Client: The target is a DUF2528 family protein from Acinetobacter: MSIWWEIDIKTGIVDHDSISWINDNFEVTEDTVFDLSQDLLQINFKNQKIILDVGWYPDLDANGAFRTELIKDNDWENPIISVESKNIGSLKHDIGRAISDRIYE

The starting minibinder is: DPIEVLAIVVDPATRTLTITLRIAGRIRSIVLENYDPRDGSTRKGSTRYRIERETATEIVVVATFRPGRTRRFVAPQ

In silico complex, binder last:
């Protein structure tokens, strides 16, 4: 079961996904941290010129965090939402809330 | 926590680029295929990798994840 299959992405089109293989039992450890890059998930909401982007920062570092951002108009320097989470449950919540708050039905 | 770049191997015959890392005591490799021999670049996912420098003493590869979000891998040779 992929992480985002439980999340209503509305009009979003998934451009990149290297994280949906993760289930609710995933733990960040020395063994799993290799999968935690800055390039985990990207969902494009073309009608609003918004990109939802998820990466792990610092990448490949067990002390890092997932960062969920909404990027409007390709302004990567000024995300309109930027939040961090340390586990999959919180990550799912952050993604769902970012979409609920800013994306049209 | 510290990431150590153990080796970067460029194989022009197969057009592959292998970055070998030690992460938290574990050895892992990023294998990158089909790099363009003209500029040393390839993609994995939405990440662009490029051979930035290849000299007698070092190899440098830069990963660009997003605009302004990069990582450098540097290995001696």
């Amino acid at each position: 079961m992929s992480i985002w299959w439980e999340i209503d992405i509305k009009t979003g089109i998934v451009d990149h996904d290297s994280i949906s293989w993760i289930n609710d039992n995933f733990e960040v450890t020395e063994d799993t941290v290799f999968d935690l890059s800055q390039d985990l998930l990207q969902i494009n909401f073309k009608n609003q010129k918004i990109i939802l982007d998820v990466g792990w920062y610092p990448d490949l570092d067990a002390n890092g965090a997932f960062r969920t951002e909404l990027i409007k108009d390709n302004d990567w320097e000024n995300p309109i939402i930027s939040v961090e989470s340390k586990n999959i449950g919180s990550l799912k919540h952050d993604i769902g809330r970012a979409i609920s708050d800013r994306i049209y039905e | 926590d510290p990431i150590e770049v153990l080796a970067i191997v460029v194989d022009p015959a197969t057009r592959t680029l292998t970055i070998t890392l030690r992460i938290a005591g574990r050895i892992r490799s990023i294998v990158l295929e089909n790099y363009d021999p003209r500029d040393g670049s390839t993609r994995k996912g939405s990440t662009r990798y490029r051979i930035e420098r290849e000299t007698a003493t070092e190899i440098v590869v830069v990963a660009t994840f997003r605009p302004g979000r990069t990582r450098r891998f540097v290995a001696p040779q």

Consultant: Every structure and change in binding here is a prediction, not a measurement.

Client: The binder's Arg69, on strand 6, hydrogen-bonds to the target's Tyr57 and Trp76 backbone, salt-bridges Glu69 and sits near like-charged Arg67. Is Arg69Asn an improvement on the start?

Consultant: No, it's predicted to be a big step backward. The mutant has no reliable placement on the target; short, neutral asparagine probably cannot replace those bonds.

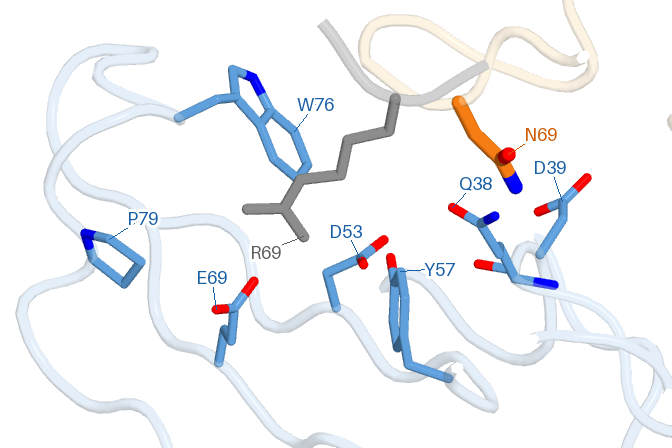
Arg69Asn overlaid on the earlier pose near target Tyr57, Glu69 and Trp76, with the old side chain gray, the new orange and target residues blue. Throughout, dashed lines are the polar contacts of just the one model drawn; a bond that most other predictions lack is treated as absent in the text.

Client: What would you expect Arg69Trp, replacing the same bonding arginine, to do to binding?

Consultant: I'd expect it to weaken greatly. Again no dependable pose emerges, suggesting that bulk cannot substitute for arginine's charge and hydrogen bonds.

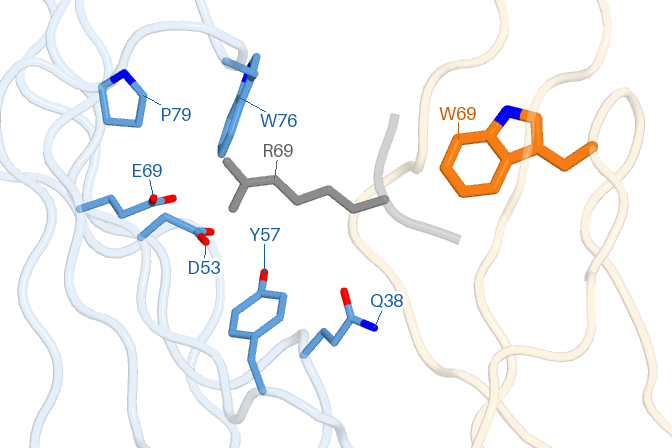
Arg69Trp overlaid near target Tyr57, Glu69 and Trp76.

Client: Binder Leu21, on strand 2, grazes target Phe34 and Leu60. Could Leu21Asn give a tighter hold?

Consultant: No, a far looser one is predicted, with the pose uncertain. A polar amide probably suits these hydrophobic surroundings poorly.

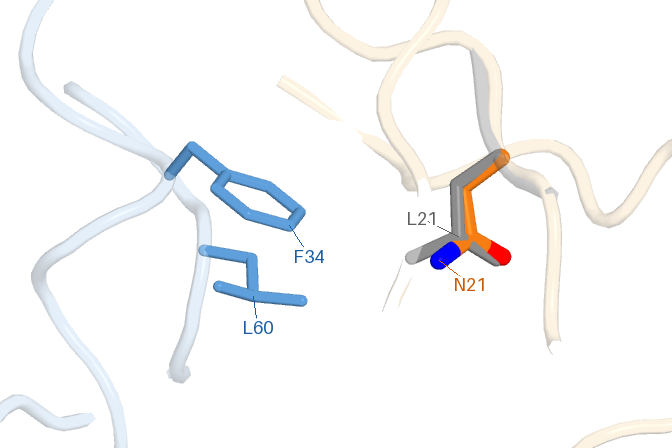
Leu21Asn overlaid near target Phe34 and Leu60.

Client: Pro67, in a binder loop, rests against target Trp76. Is Pro67Leu an improvement?

Consultant: No, it's a large predicted setback. No clear binding arrangement emerges; leucine may be too bulky beside the tryptophan.

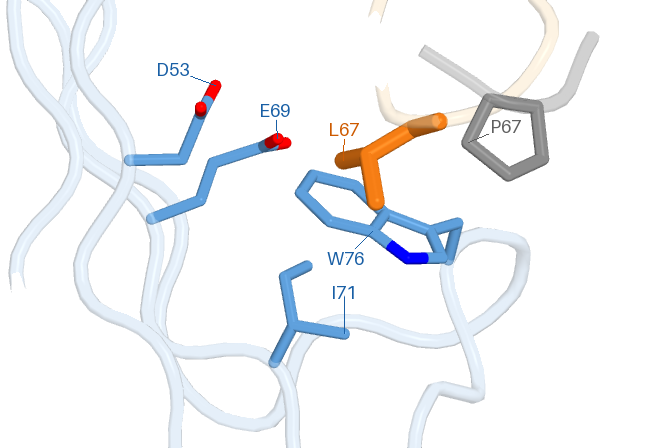
Pro67Leu overlaid near target Asp53 and Trp76.

Client: The binder's loop residue Lys44 only brushes target Asp39. What should Lys44Met do?

Consultant: Weaken binding sharply, the prediction says. The pose is unresolved, though losing a positive charge near an acidic surface may matter.

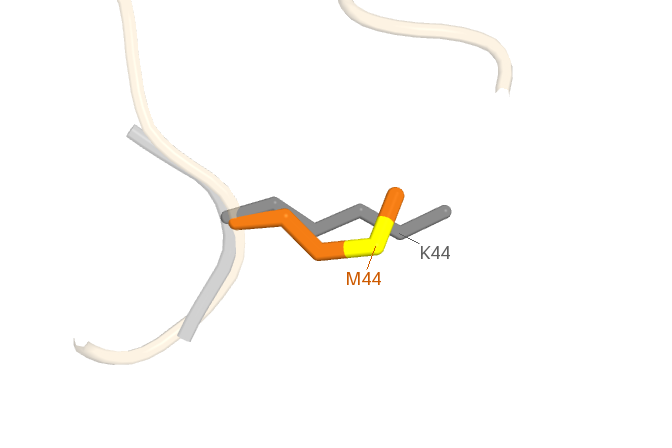
Lys44Met overlaid on the earlier pose, with no target residue close enough to draw.

Client: Binder Arg26, on strand 3, salt-bridges target Glu30 and Asp31. Could Arg26Val tighten the hold?

Consultant: No, the modelled hold is looser. Valine makes no lasting contact, and although binder Arg66 now meets target Gln42, that apparently cannot repay the lost charge pairing.

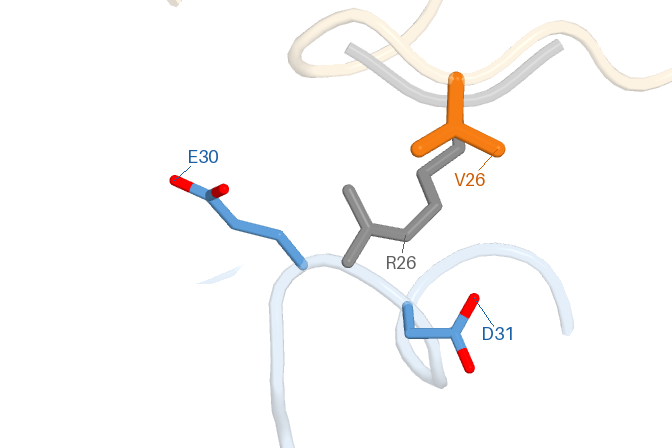
Arg26Val beside target Glu30 and Asp31.

Client: Back at the binder's proline against target Trp76, is Pro67Ser an improvement?

Consultant: Yes, a predicted improvement, making it the best design so far. Serine still lies against Trp76. Binder Arg66 trades its salt bridges with target Asp39 and Asp53 for a backbone hydrogen bond to Asp39, while binder Ser46 bonds to target Gln42 and binder Phe65 reaches Asp39. A small, less rigid residue may let the loop settle differently.

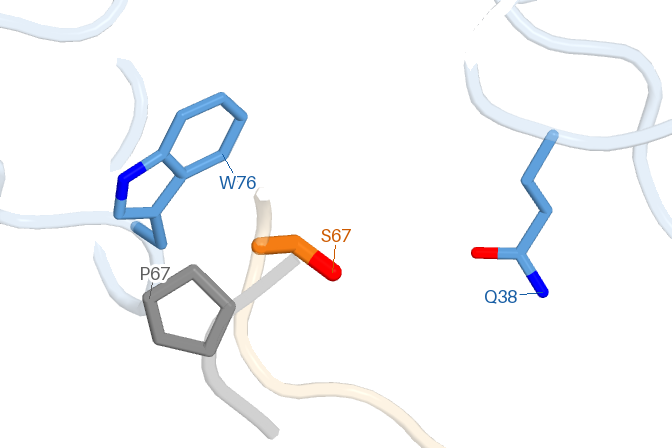
Pro67Ser beside target Gln38 and Trp76.

Client: With Ser67 kept, what do you expect from Gly45Thr? That binder loop glycine skims target His16.

Consultant: Stronger predicted binding, so this becomes the best design so far. Threonine only lightly touches target His16, Ser18 and Asp39, but binder Lys44 and Thr47 gain backbone hydrogen bonds to Ser18 and Asp39 respectively. Binder Ile23 loses target Leu60. Threonine probably steadies the loop in a shape suited to bonding.

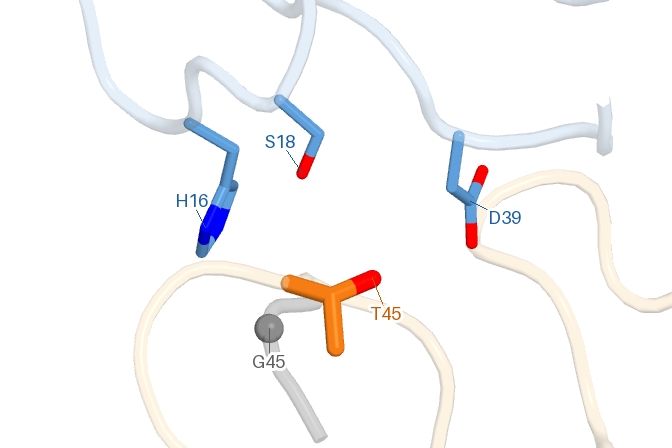
Gly45Thr beside target His16, Ser18 and Asp39.

Client: Building on Pro67Ser/Gly45Thr, could Asp1Asn give a tighter hold? The binder's first residue sits near the target's like-charged Glu30.

Consultant: No, the computed hold is much looser. Asparagine grazes target Glu30 and Asp61, and binder Arg28 gains a salt bridge to target Asp31. These contacts don't explain the loss.

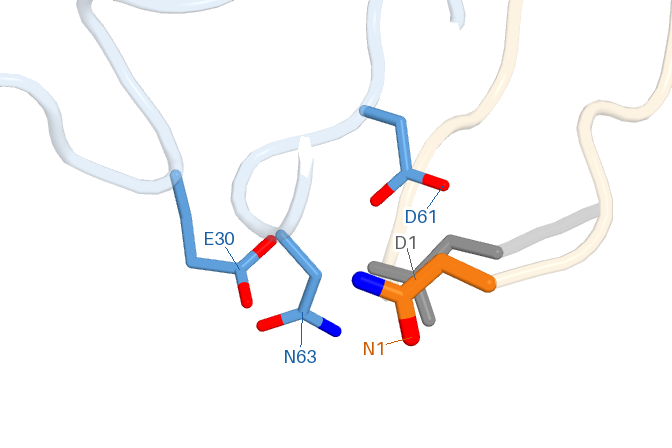
Asp1Asn beside target Glu30 and Asp61.

Client: Binder Phe65, on strand 5, lies against target Gln38 and Asp39. Does Phe65Thr improve on the best design so far?

Consultant: No, predicted binding falls far behind. The placement is doubtful; threonine probably cannot cover the surface the ring does.

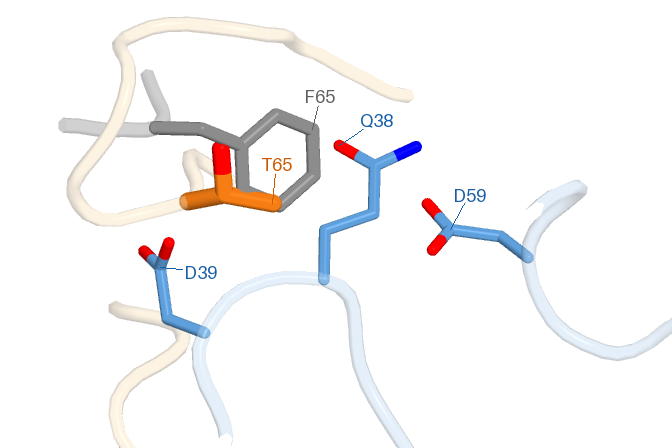
Phe65Thr beside target Gln38 and Asp39.

Client: What would Ser67Arg do, where the binder's loop serine touches target Trp76?

Consultant: It's expected to weaken binding severely, and no trustworthy pose results. Together with leucine, this suggests little room for large side chains.

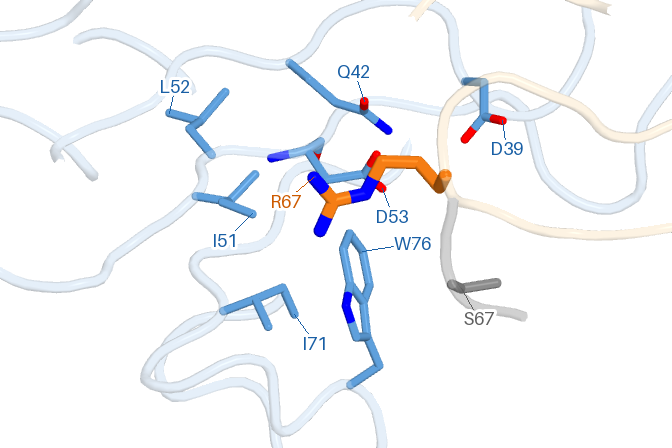
Ser67Arg overlaid near target Asp39, Asp53 and Trp76.

Client: Binder Ile23, on strand 2, nestles against target Val33 and Phe34. Could Ile23Leu hold tighter?

Consultant: No, far more loosely, as modelled. Leucine keeps Phe34 but loses Val33, so where the side chain branches seems to matter in this hydrophobic patch.

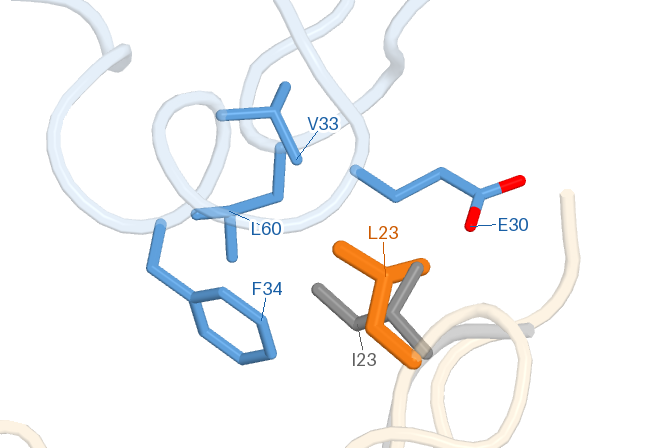
Ile23Leu beside target Val33 and Phe34.

Client: Binder Arg28, on strand 3, leans on target Phe34, salt-bridges Asp35 and hydrogen-bonds to Asp31's backbone. Is Arg28Met an improvement?

Consultant: No, a major step backward is predicted. Methionine keeps only Phe34, which binder Arg26 stops touching. It seemingly mimics arginine's greasy stem but cannot replace the charged tip.

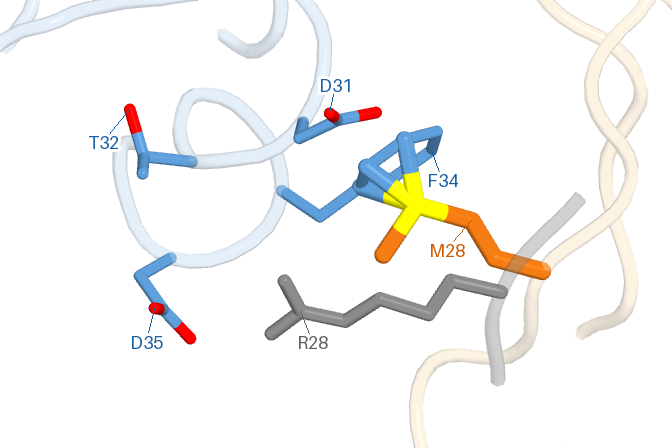
Arg28Met beside target Asp31, Phe34 and Asp35.

Client: In the best design so far, Arg26 contacts target Glu30 and Phe34 and salt-bridges Asp31. What do you expect from Arg26Tyr?

Consultant: Much weaker predicted binding, without a convincing pose. Tyrosine, like valine, lacks the positive charge this acidic stretch appears to favor.

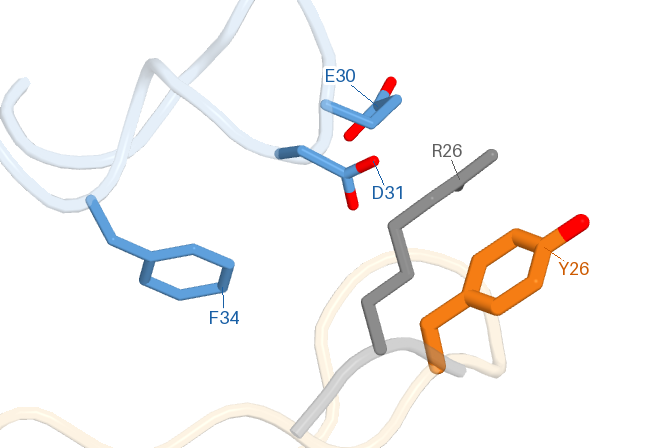
Arg26Tyr beside target Glu30, Asp31 and Phe34.

Client: Ser46, in a binder loop, touches target His16 and hydrogen-bonds to Asp39 and Gln42. Could Ser46Leu tighten the hold?

Consultant: No, it's predicted to loosen it greatly. The pose is unreliable; leucine has no hydroxyl for those bonds and may crowd this polar spot.

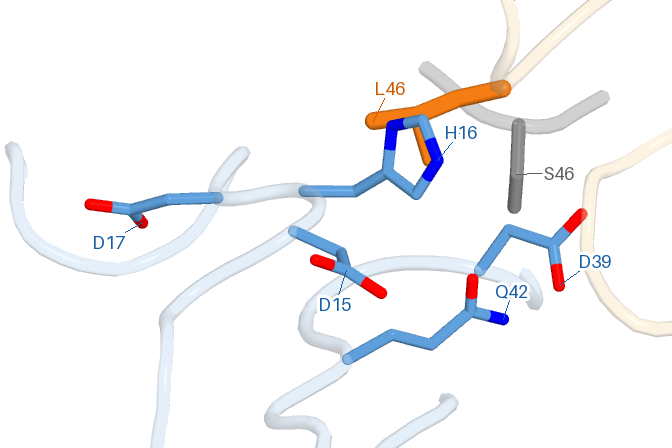
Ser46Leu overlaid near target His16, Asp39 and Gln42.

Client: Ile3, in the binder's opening loop, sits against target Leu60. Is Ile3Thr an improvement?

Consultant: No, computed binding is far worse. Threonine hardly reaches Leu60, binder Lys44 loses target Ser18, and binder Ser46 loses target His16. Reduced hydrophobic contact may shift the binder, outweighing a new salt bridge from its Arg28 to target Asp31.

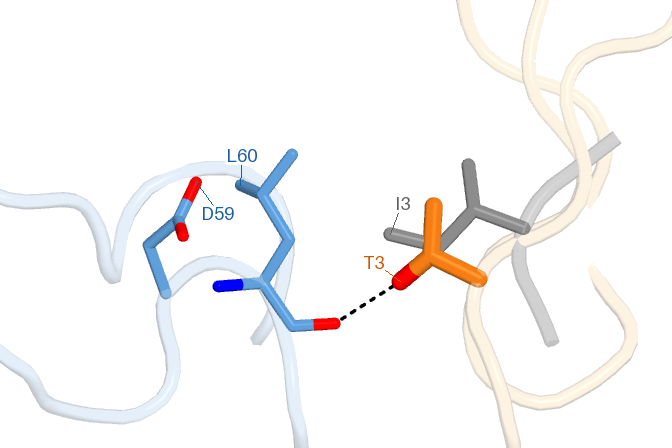
Ile3Thr beside target Asp59 and Leu60.

Client: Binder Leu21 now rests on target Phe34. What would Leu21Tyr do?

Consultant: I'd expect much weaker binding. No settled pose emerges. Tyrosine is bulkier and, like asparagine, more polar than leucine, so it may disturb this patch or the binder's own fold.

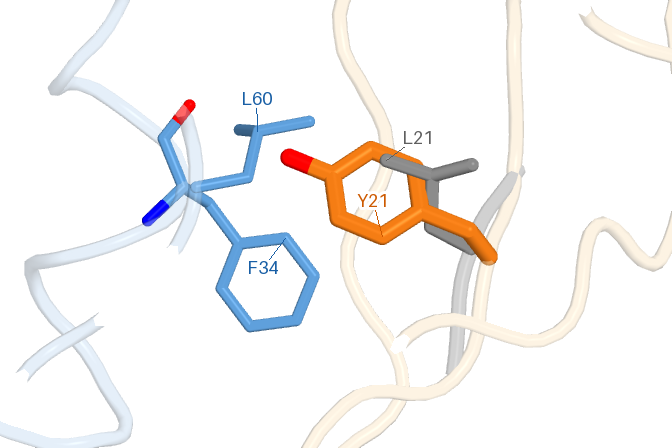
Leu21Tyr overlaid near target Phe34 and Leu60.

Client: Which design is best overall?

Consultant: Pro67Ser/Gly45Thr, predicted to bind far better than the start, with a confidently modelled interface: DPIEVLAIVVDPATRTLTITLRIAGRIRSIVLENYDPRDGSTRKTSTRYRIERETATEIVVVATFRSGRTRRFVAPQ

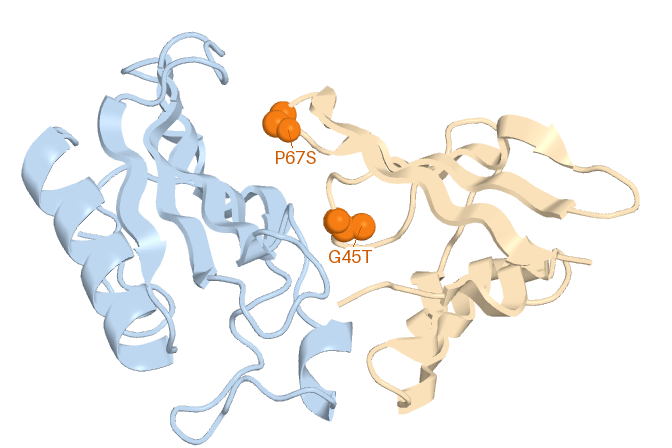
The final complex, target pale blue and binder pale orange, with binder Thr45 and Ser67 as orange spheres.

Client: What does this target want from a binder?

Consultant: The predictions favor closely fitted hydrophobic side chains, the binder's Ile3, Leu21 and Ile23, over the target's Val33, Phe34 and Leu60. Around them, they favor arginines at binder positions 26 and 28, pairing with target Asp31 and Asp35. Binder Arg71 likewise pairs with target Asp59, though no swap tests it.

Near target Asp39, they favor a hydrogen-bonding binder loop of Lys44, Thr45, Ser46 and Thr47, plus the ring of Phe65, with a small serine at binder position 67 against target Trp76. Binder Asp1 is worth keeping, for unclear reasons. So is Arg69, although its swaps are tested only in the starting design and its original bonds are absent from the final model.

The predictions argue against removing the binder's positive charges, putting bulk at its positions 46 or 67, and reshaping its hydrophobic side chains or making them polar.